Target, a DUF7674 domain-containing protein from Pedobacter: MSDEDFFEDLIKSFPILKTDIEEEDRYMIYMRMEVFAGYTNKLIEENKIPEITKCFDFLESKIDLMSDTLKNALNVSYCEALLLGKNANIMAPIVRIMPTKLSIIYAEYEQYYEDICKRHLDSGQ

Starting antibody Fv: VH: EVQLVESGGGLVQPGGSLRLSCAASGFTFSSGYIHWVRQAPGKGLEWVASIFPKFGFTYYADSVKGRFTISADTSKNTAYLQMNSLRAEDTAVYYCARDTWYGAMDYWGQGTLVTVSS VL: DIQMTQSPSSLSASVGDRVTITCRASQSISNNLAWYQQKPGKAPKLLIYSATSLQSGVPSRFSGSRSGTDFTLTISSLQPEDFATYYCQQGFDFPVTFGQGTKVEIK

Predicted structure:
């Protein structure tokens, strides 16, 4: 699956995102993924569980088809925005509704940030 | 597209100072380490300094500690390397590089030359 | 500090040859090993990350392997564009360290 095909499918599933995604150049994979992350964060803030589930299910269905660039953007643009964003303090119950592949990816990215902080403390800065 | 552009290199006398810039575009600047890596003429790669912009964590090679300061301005998507008390052995091409969350430098700038000579 | 010992320092090979470059870490670095290609006057280019994972856009003739603290970059059939200097790098701990490089030259 090409990166363009991924975002075409995303717009088909979430038509409200069409303008914001298409405003970013088609090669701006990370910025386009941030648009989707922002949408998901708004839904989390509003506690719209069925809509959040739709976002996670869309990603889950695509994980095995993603290029390395898309997988990287899933981590550094999408997962990071949830992990370290405005809803960080309420993510525990939200993670519980993630499908299996996405939840593993999120947990691995969370561990990365824990390791960054631990390495800093161990270094004596 | 992901891009890193270094600037600020040039010729400077021993004991002098320079400030290098690394302007980034096409990615979230704060989401990983930014590294400075240098290469003296005809020599290998030497790591110099790193910053994790999100938290402001910094690390330095022993050869530059106390003389160089790495910093970042996330609002400008730019990292800096302030180089003070320059020595002849600091002469090199200076690259900035992005670290991925899986521990590799996947994008590099084209480098900026620093020459420290009397 | 983690020392990365790379060998050989240089080698000569012909187009079509299988080329193997090794890198040994002075302690465990898990899979946190990357391989870079650098041509004269150019920045390094990432080839392999996490010891064995091929970076996007890198030809499949490049591969990486790990046995404990010993890491190997293999070029299965050397092409004219592969004549360059290759570096390994550990990302396990600070200070970040590189191998000293392996220059691959045309025979």
């Amino acid at each position: 699956m090409s990166d363009e095909d991924f975002f075409e499918d995303l717009i088909k599933s979430f038509p409200i995102l069409k303008t914001d995604i298409e405003e970013e150049d088609r090669y701006m994979i990370y910025m386009r993924m941030e648009v989707f992350a922002g949408y998901t964060n708004k839904l989390i803030e509003e506690n719209k569980i069925p809509e959040i589930t739709k976002c996670f299910d869309f990603l889950e269905s695509k994980i095995d088809l993603m290029s390395d660039t898309l997988k990287n953007a899933l981590n550094v643009s999408y997962c990071e925005a949830l992990l370290l964003g405005k809803n960080a303090n309420i993510m525990a119950p939200i993670v519980r509704i993630m499908p299996t592949k996405l939840s593993i990816i999120y947990a691995e990215y969370e561990q990365y940030y824990e390791d960054i902080c631990k390495r800093h403390l161990d270094s004596g800065q | 597209e992901v891009q890193l552009v270094e600037s600020g290199g040039g010729l400077v006398q021993p004991g002098g100072s320079l400030r290098l810039s690394c302007a980034a575009s096409g990615f979230t600047f704060s989401s990983g380490y930014i590294h400075w890596v240098r290469q003296a003429p005809g020599k290998g790669l030497e790591w110099v300094a790193s910053i994790f912009p999100k938290f402001g964590f910094t690390y330095y090679a022993d050869s530059v500690k106390g003389r160089f300061t790495i910093s970042a301005d996330t609002s400008k998507n730019t990292a800096y390397l302030q180089m003070n008390s320059l020595r002849a052995e600091d002469t090199a091409v200076y690259y900035c590089a992005r670290d991925t969350w899986y521990g590799a430098m996947d994008y590099w700038g084209q480098g900026t030359l620093v020459t420290v000579s009397s | 500090d983690i020392q990365m010992t790379q060998s050989p320092s240089s080698l000569s090979a012909s187009v079509g040859d299988r080329v193997t470059i090794t890198c040994r870490a002075s302690q465990s670095i898990s899979n946190n090993l990357a391989w870079y290609q650098q041509k004269p006057g150019k920045a390094p280019k990432l080839l392999i990350y996490s010891a064995t994972s091929l970076q996007s856009g890198v030809p499949s003739r490049f591969s990486g392997s790990r046995s404990g603290t010993d890491f190997t970059l293999t070029i299965s059939s050397l092409q004219p564009e592969d004549f360059a200097t290759y570096y390994c790098q550990q990302g396990f701990d600070f200070p970040v360290t590189f191998g000293q490089g392996t220059k691959v030259e045309i025979k």

The site is largely helical. The heavy chain meets Tyr30, Glu34, Val76 and a hydrophobic patch around Tyr112, Tyr113 and Ile116, while both chains reach Arg119. Target residues have no prefix; H: and L: mark the binder's heavy and light chains, each numbered sequentially. All structures and outcomes here are computed, and none is measured.

Trial 1. If H:Thr28 to Lys and H:Trp101 to Phe are the only differences from the start, does binding stay the same?

Prediction: No, it increases. In CDR-H1, H:Thr28 hydrogen-bonds to Glu34; the longer, positive lysine forms salt bridges with Glu34 and Glu80, rests against Val76 and hydrogen-bonds to its backbone. In CDR-H3, phenylalanine keeps tryptophan's contacts with Asn75, Tyr109 and Tyr112 and adds Val76. H:Tyr59 also gains a hydrogen bond to the His120 backbone. Either substitution could be responsible, and both enter the working design.

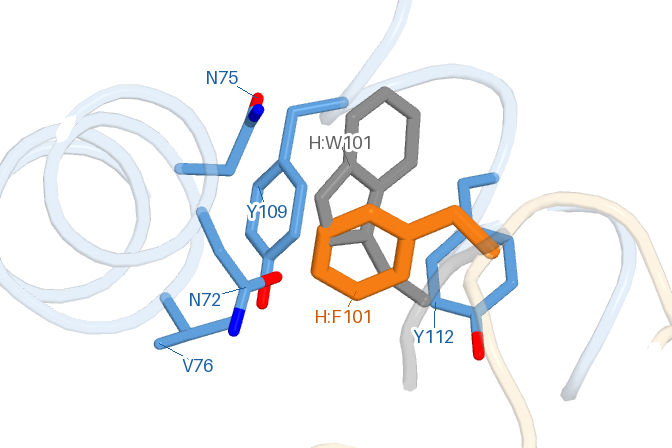
H:Trp101 to Phe beside Asn75, Val76, Tyr109 and Tyr112, with the old side chain gray, the new one orange and target residues blue. Each close-up shows one of several predicted models, with close polar atoms joined by dashes; the description keeps to bonds found in a majority of the models.

Trial 2. What verdict would you give H:Ser31 to Tyr with L:Ser56 to Arg?

Prediction: Unfavourable; binding drops sharply. H:Ser31 sits against Val76 and hydrogen-bonds to Glu80, while L:Ser56 only grazes Asp68. The variant cannot be placed reliably. Tyrosine may crowd the serine's niche, but the arginine could share the blame.

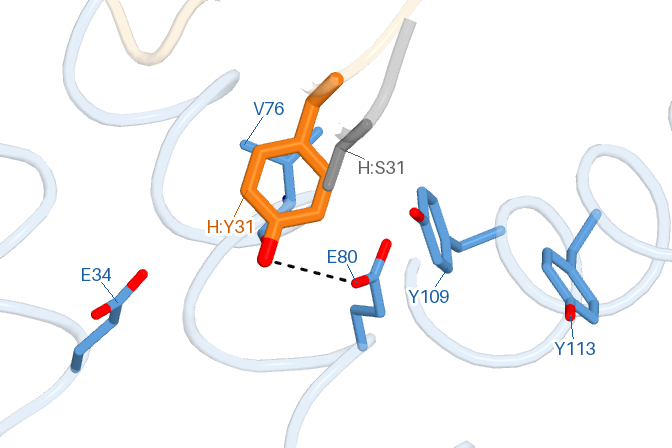
H:Ser31 to Tyr near Glu34, Val76 and Glu80.

Trial 3. Good or bad for binding: H:Ser31 to Gly with H:Gly32 to Asn?

Prediction: Bad. Glycine lacks the hydroxyl that reaches Glu80, and asparagine adds a polar group where H:Gly32 brushes Tyr112. Without a dependable structure, either explanation is conjecture.

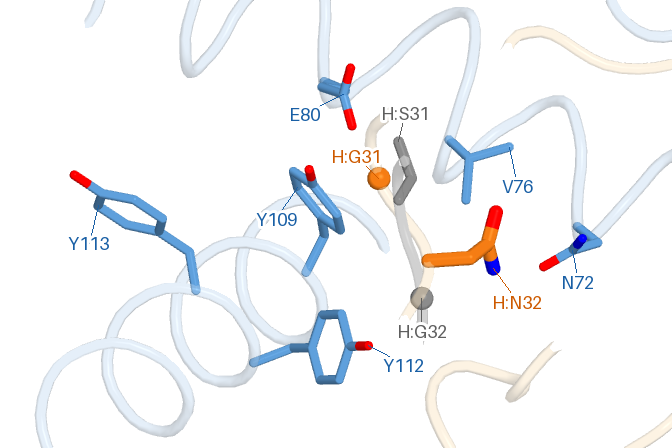
H:Ser31 to Gly and H:Gly32 to Asn near Val76, Glu80 and Tyr112.

Trial 4. Is H:Ser31 to Ala with H:Arg98 to Leu an upgrade or a downgrade?

Prediction: Neither; a sideways move. Alanine touches Val76 and Glu80 without serine's hydrogen bond, and leucine gives up arginine's faint contacts with Tyr30 and Asn72. New packing elsewhere, including H:Phe27 against Val76, may offset lost polar links such as the salt bridge from H:Lys28 to Glu80. Neither substitution is kept.

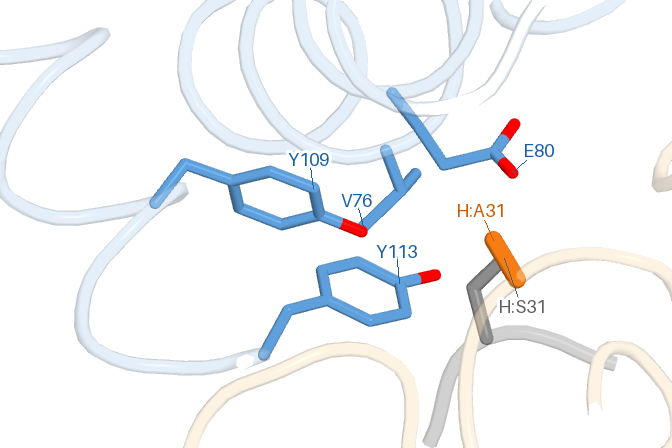
H:Ser31 to Ala beside Val76 and Glu80.

Trial 5. Is H:Tyr33 to Val likely to gain or lose affinity?

Prediction: Likely to lose a great deal. The tyrosine ring lies against Ile116, which a short, branched valine may fail to reach. No convincing bound arrangement emerges.

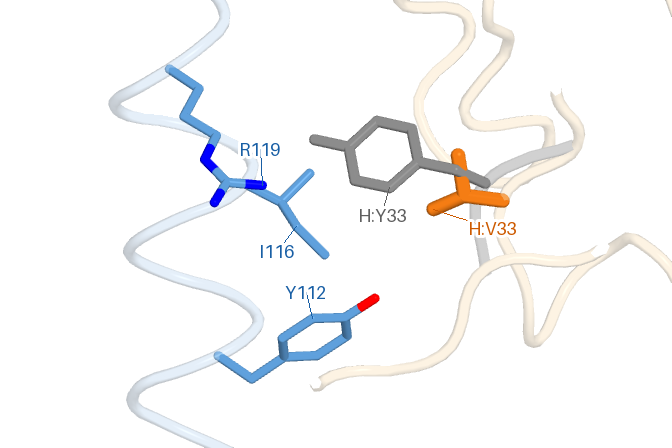
H:Tyr33 to Val, overlaid on the earlier pose, near Tyr112, Ile116 and Arg119.

Trial 6. With only H:Tyr33 to Trp and L:Asn32 to Leu changed, does binding hold?

Prediction: No, it falls steeply. The original residues meet Ile116 and, faintly, Arg119, respectively; where their replacements sit is uncertain. Taken with valine, this suggests that H:33 suits a ring of tyrosine's size, although the light-chain substitution clouds the inference.

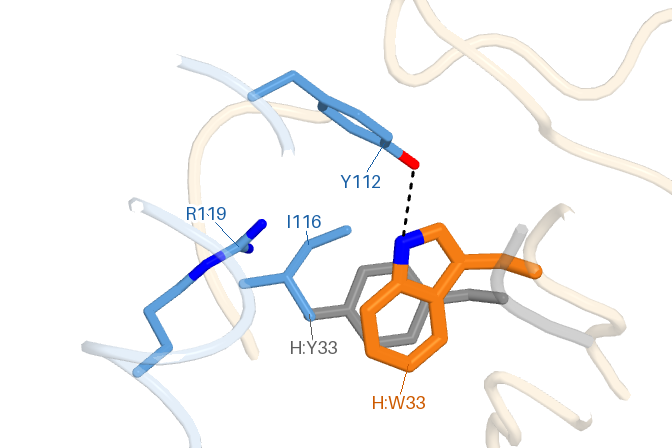
H:Tyr33 to Trp near Tyr112, Ile116 and Arg119.

Trial 7. How would you judge H:Phe52 to Trp?

Prediction: Strongly unfavourable; binding goes down. This CDR-H2 phenylalanine nestles against Tyr113 and Ile116. Tryptophan's fused rings may be too broad for that space, though the modelled complex is too uncertain to show a clash.

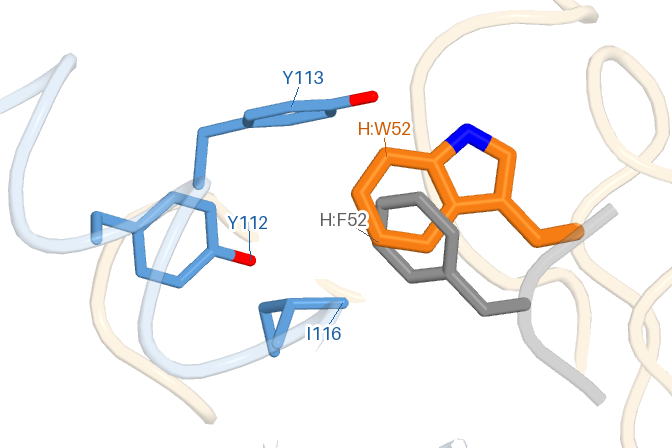
H:Phe52 to Trp beside Tyr112, Tyr113 and Ile116.

Trial 8. Is H:Thr100 to Asn with H:Gly103 to Asp good or bad for binding?

Prediction: Good. H:Gly103 has no lasting target contact, whereas aspartate pairs its negative charge with Arg119. Asparagine loses threonine's light touch on Tyr112, and the L:Phe92 backbone loses its hydrogen bond to Arg119. The new salt bridge is a plausible cause, but these CDR-H3 substitutions are not tested apart. Both join the working design.

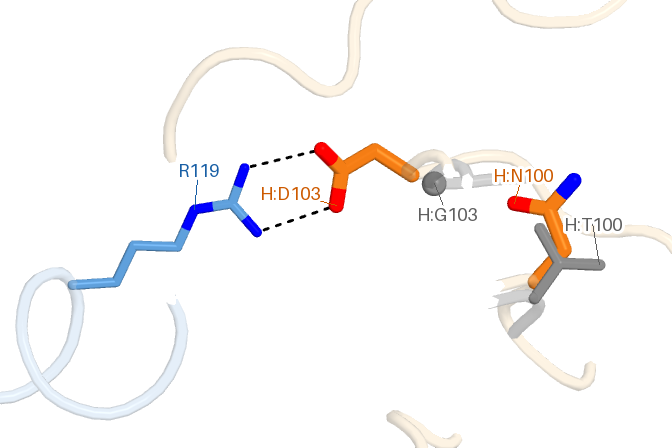
H:Gly103 to Asp and H:Thr100 to Asn, shown with Arg119.

Trial 9. Upgrade or downgrade: H:Gly32 to Tyr?

Prediction: A large upgrade. Glycine only skims Tyr112, while tyrosine settles against Val76, probably burying more hydrophobic surface. Hydrogen bonds also appear from the H:Ser31 backbone to Tyr112, the H:Thr58 backbone to Gln125, and H:Tyr102 to Glu108, suggesting a better fit across the site. The working design takes this substitution.

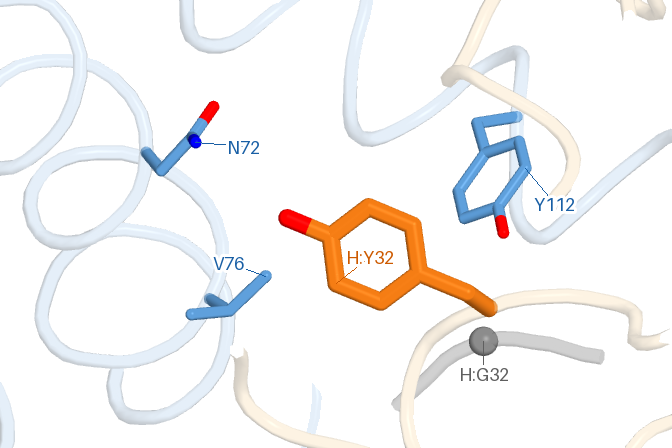
H:Gly32 to Tyr near Asn72, Val76 and Tyr112.

Trial 10. Would you expect H:Phe101 to Tyr to gain or lose affinity?

Prediction: A heavy loss is likely. Phenylalanine sits among Asn75, Val76, Tyr109 and Tyr112, and the variant finds no trustworthy placement. Since the larger tryptophan also packs here, the trouble may be the position and polarity of the hydroxyl more than bulk.

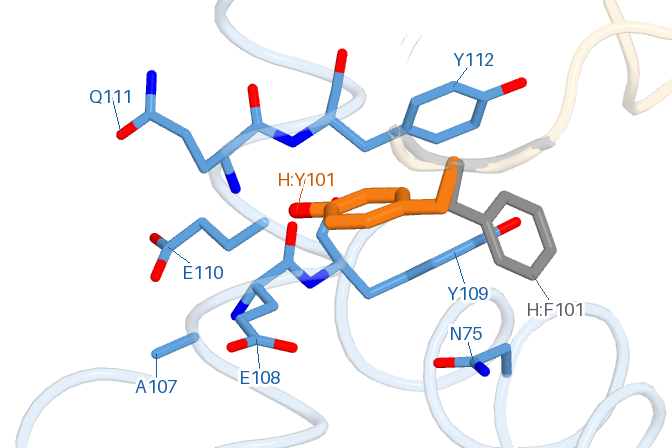
H:Phe101 to Tyr, overlaid on the earlier pose, near Asn75, Glu108, Tyr109 and Tyr112.

Trial 11. If the working design receives H:Ser31 to Leu and H:Tyr32 to Thr, does binding remain the same?

Prediction: No, it decreases greatly. Leucine touches Val76 and Glu80, but serine's hydrogen bonds to Glu80 and Tyr112 disappear, and threonine loses tyrosine's hold on Val76. H:Lys28 also loses its links to Glu80 and the Val76 backbone, and H:Phe52 leaves Tyr113. New packing against Tyr30, Glu34 and Asn72 apparently cannot compensate.

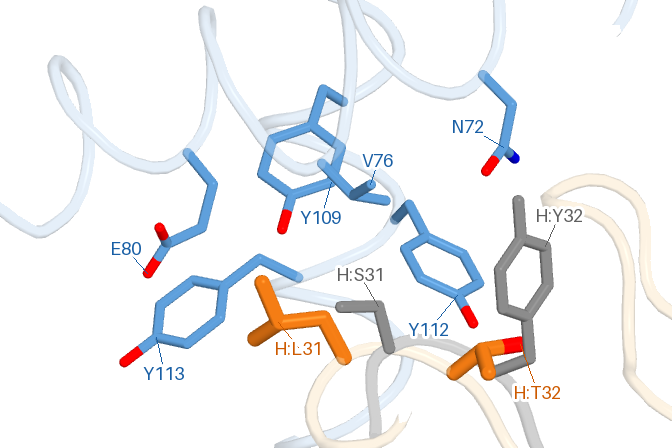
H:Ser31 to Leu and H:Tyr32 to Thr near Val76, Glu80 and Tyr112.

Trial 12. What is your verdict on H:Phe52 to Tyr?

Prediction: Unfavourable; binding goes far down. Phenylalanine now contacts Tyr112, Tyr113 and Ile116, where an added hydroxyl might be buried without a partner. The variant's geometry is unresolved, but this result and tryptophan's both suggest little room to spare.

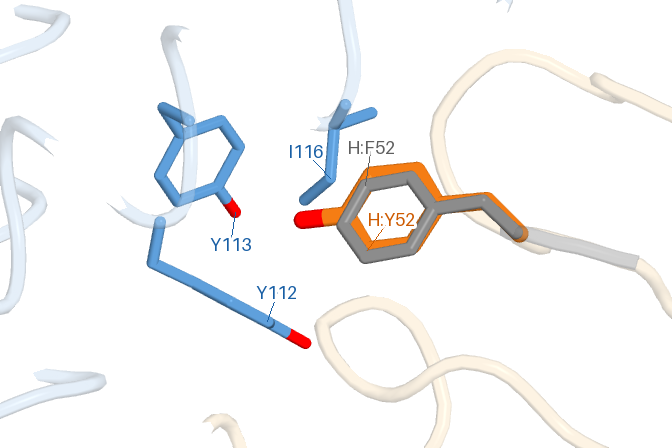
H:Phe52 to Tyr, overlaid on the earlier pose, beside Tyr112, Tyr113 and Ile116.

Trial 13. Good or bad for binding: L:Phe92 to Tyr?

Prediction: Neither. In the working design, this CDR-L3 residue again hydrogen-bonds to Arg119 through its backbone; tyrosine makes only glancing contact. That bond comes and goes between designs, so it may contribute little. Phenylalanine stays.

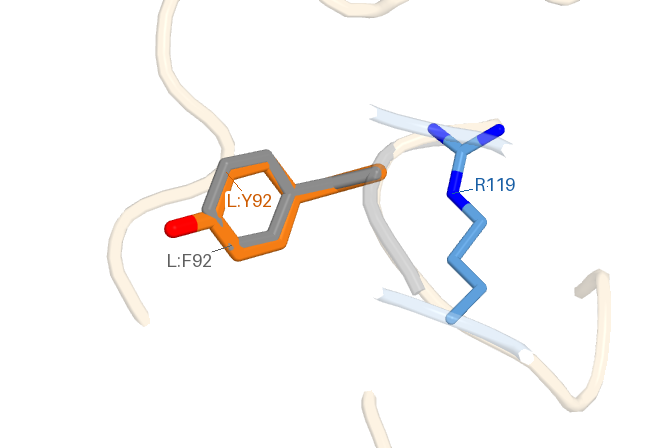
L:Phe92 to Tyr beside Arg119.

Trial 14. Is L:Phe94 to Leu an upgrade or a downgrade?

Prediction: A severe downgrade. This CDR-L3 ring lies against Arg119. An aromatic face can attract arginine's flat, charged end in a way leucine cannot, which may explain the loss, though the variant yields no reliable pose to check.

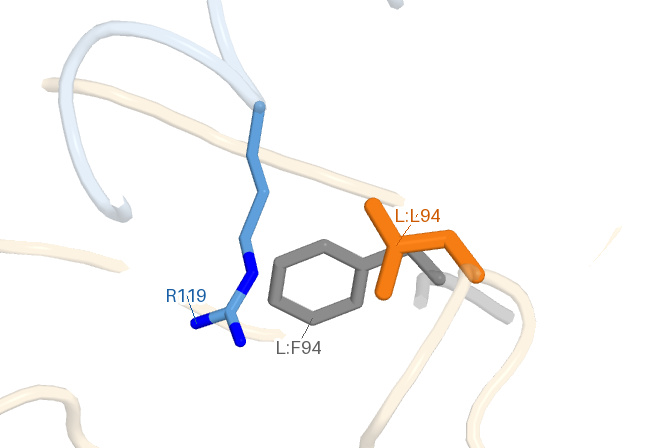
L:Phe94 to Leu, overlaid on the earlier pose, beside Arg119.

The best design comes from trial 9 and carries H:Thr28 to Lys, H:Gly32 to Tyr, H:Thr100 to Asn, H:Trp101 to Phe and H:Gly103 to Asp. It is predicted to bind far better than the start, with a confidently modelled interface.

Final sequence: VH: EVQLVESGGGLVQPGGSLRLSCAASGFKFSSYYIHWVRQAPGKGLEWVASIFPKFGFTYYADSVKGRFTISADTSKNTAYLQMNSLRAEDTAVYYCARDNFYDAMDYWGQGTLVTVSS VL: DIQMTQSPSSLSASVGDRVTITCRASQSISNNLAWYQQKPGKAPKLLIYSATSLQSGVPSRFSGSRSGTDFTLTISSLQPEDFATYYCQQGFDFPVTFGQGTKVEIK

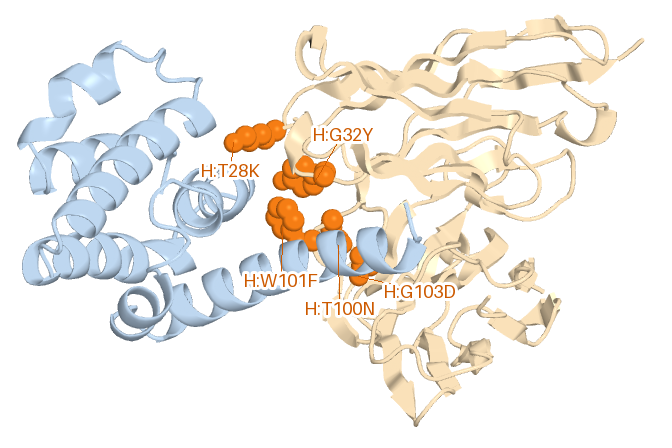
The whole final complex, with the target pale blue, the binder pale orange and side chains that differ from the start as orange spheres.

What does this target want from a binder? The predictions favor aromatic packing flanked by complementary charges. Tyrosine at H:32 and phenylalanine at H:101 cover Val76, while H:Tyr33, H:Phe52 and the unvaried H:Phe55 and H:Phe57 gather around Ile116. Lysine at H:28 answers Glu34 and Glu80, with a small residue such as serine nearby at H:31. Arg119 is met by aspartate at H:103 and an aromatic ring at L:94.

The predictions disfavor adding a hydroxyl at H:52 or H:101, enlarging H:52, or trading the rings at H:33 and L:94 for smaller aliphatic groups. Bulk at H:31 and tryptophan at H:33 also look risky, although that evidence comes only from paired substitutions.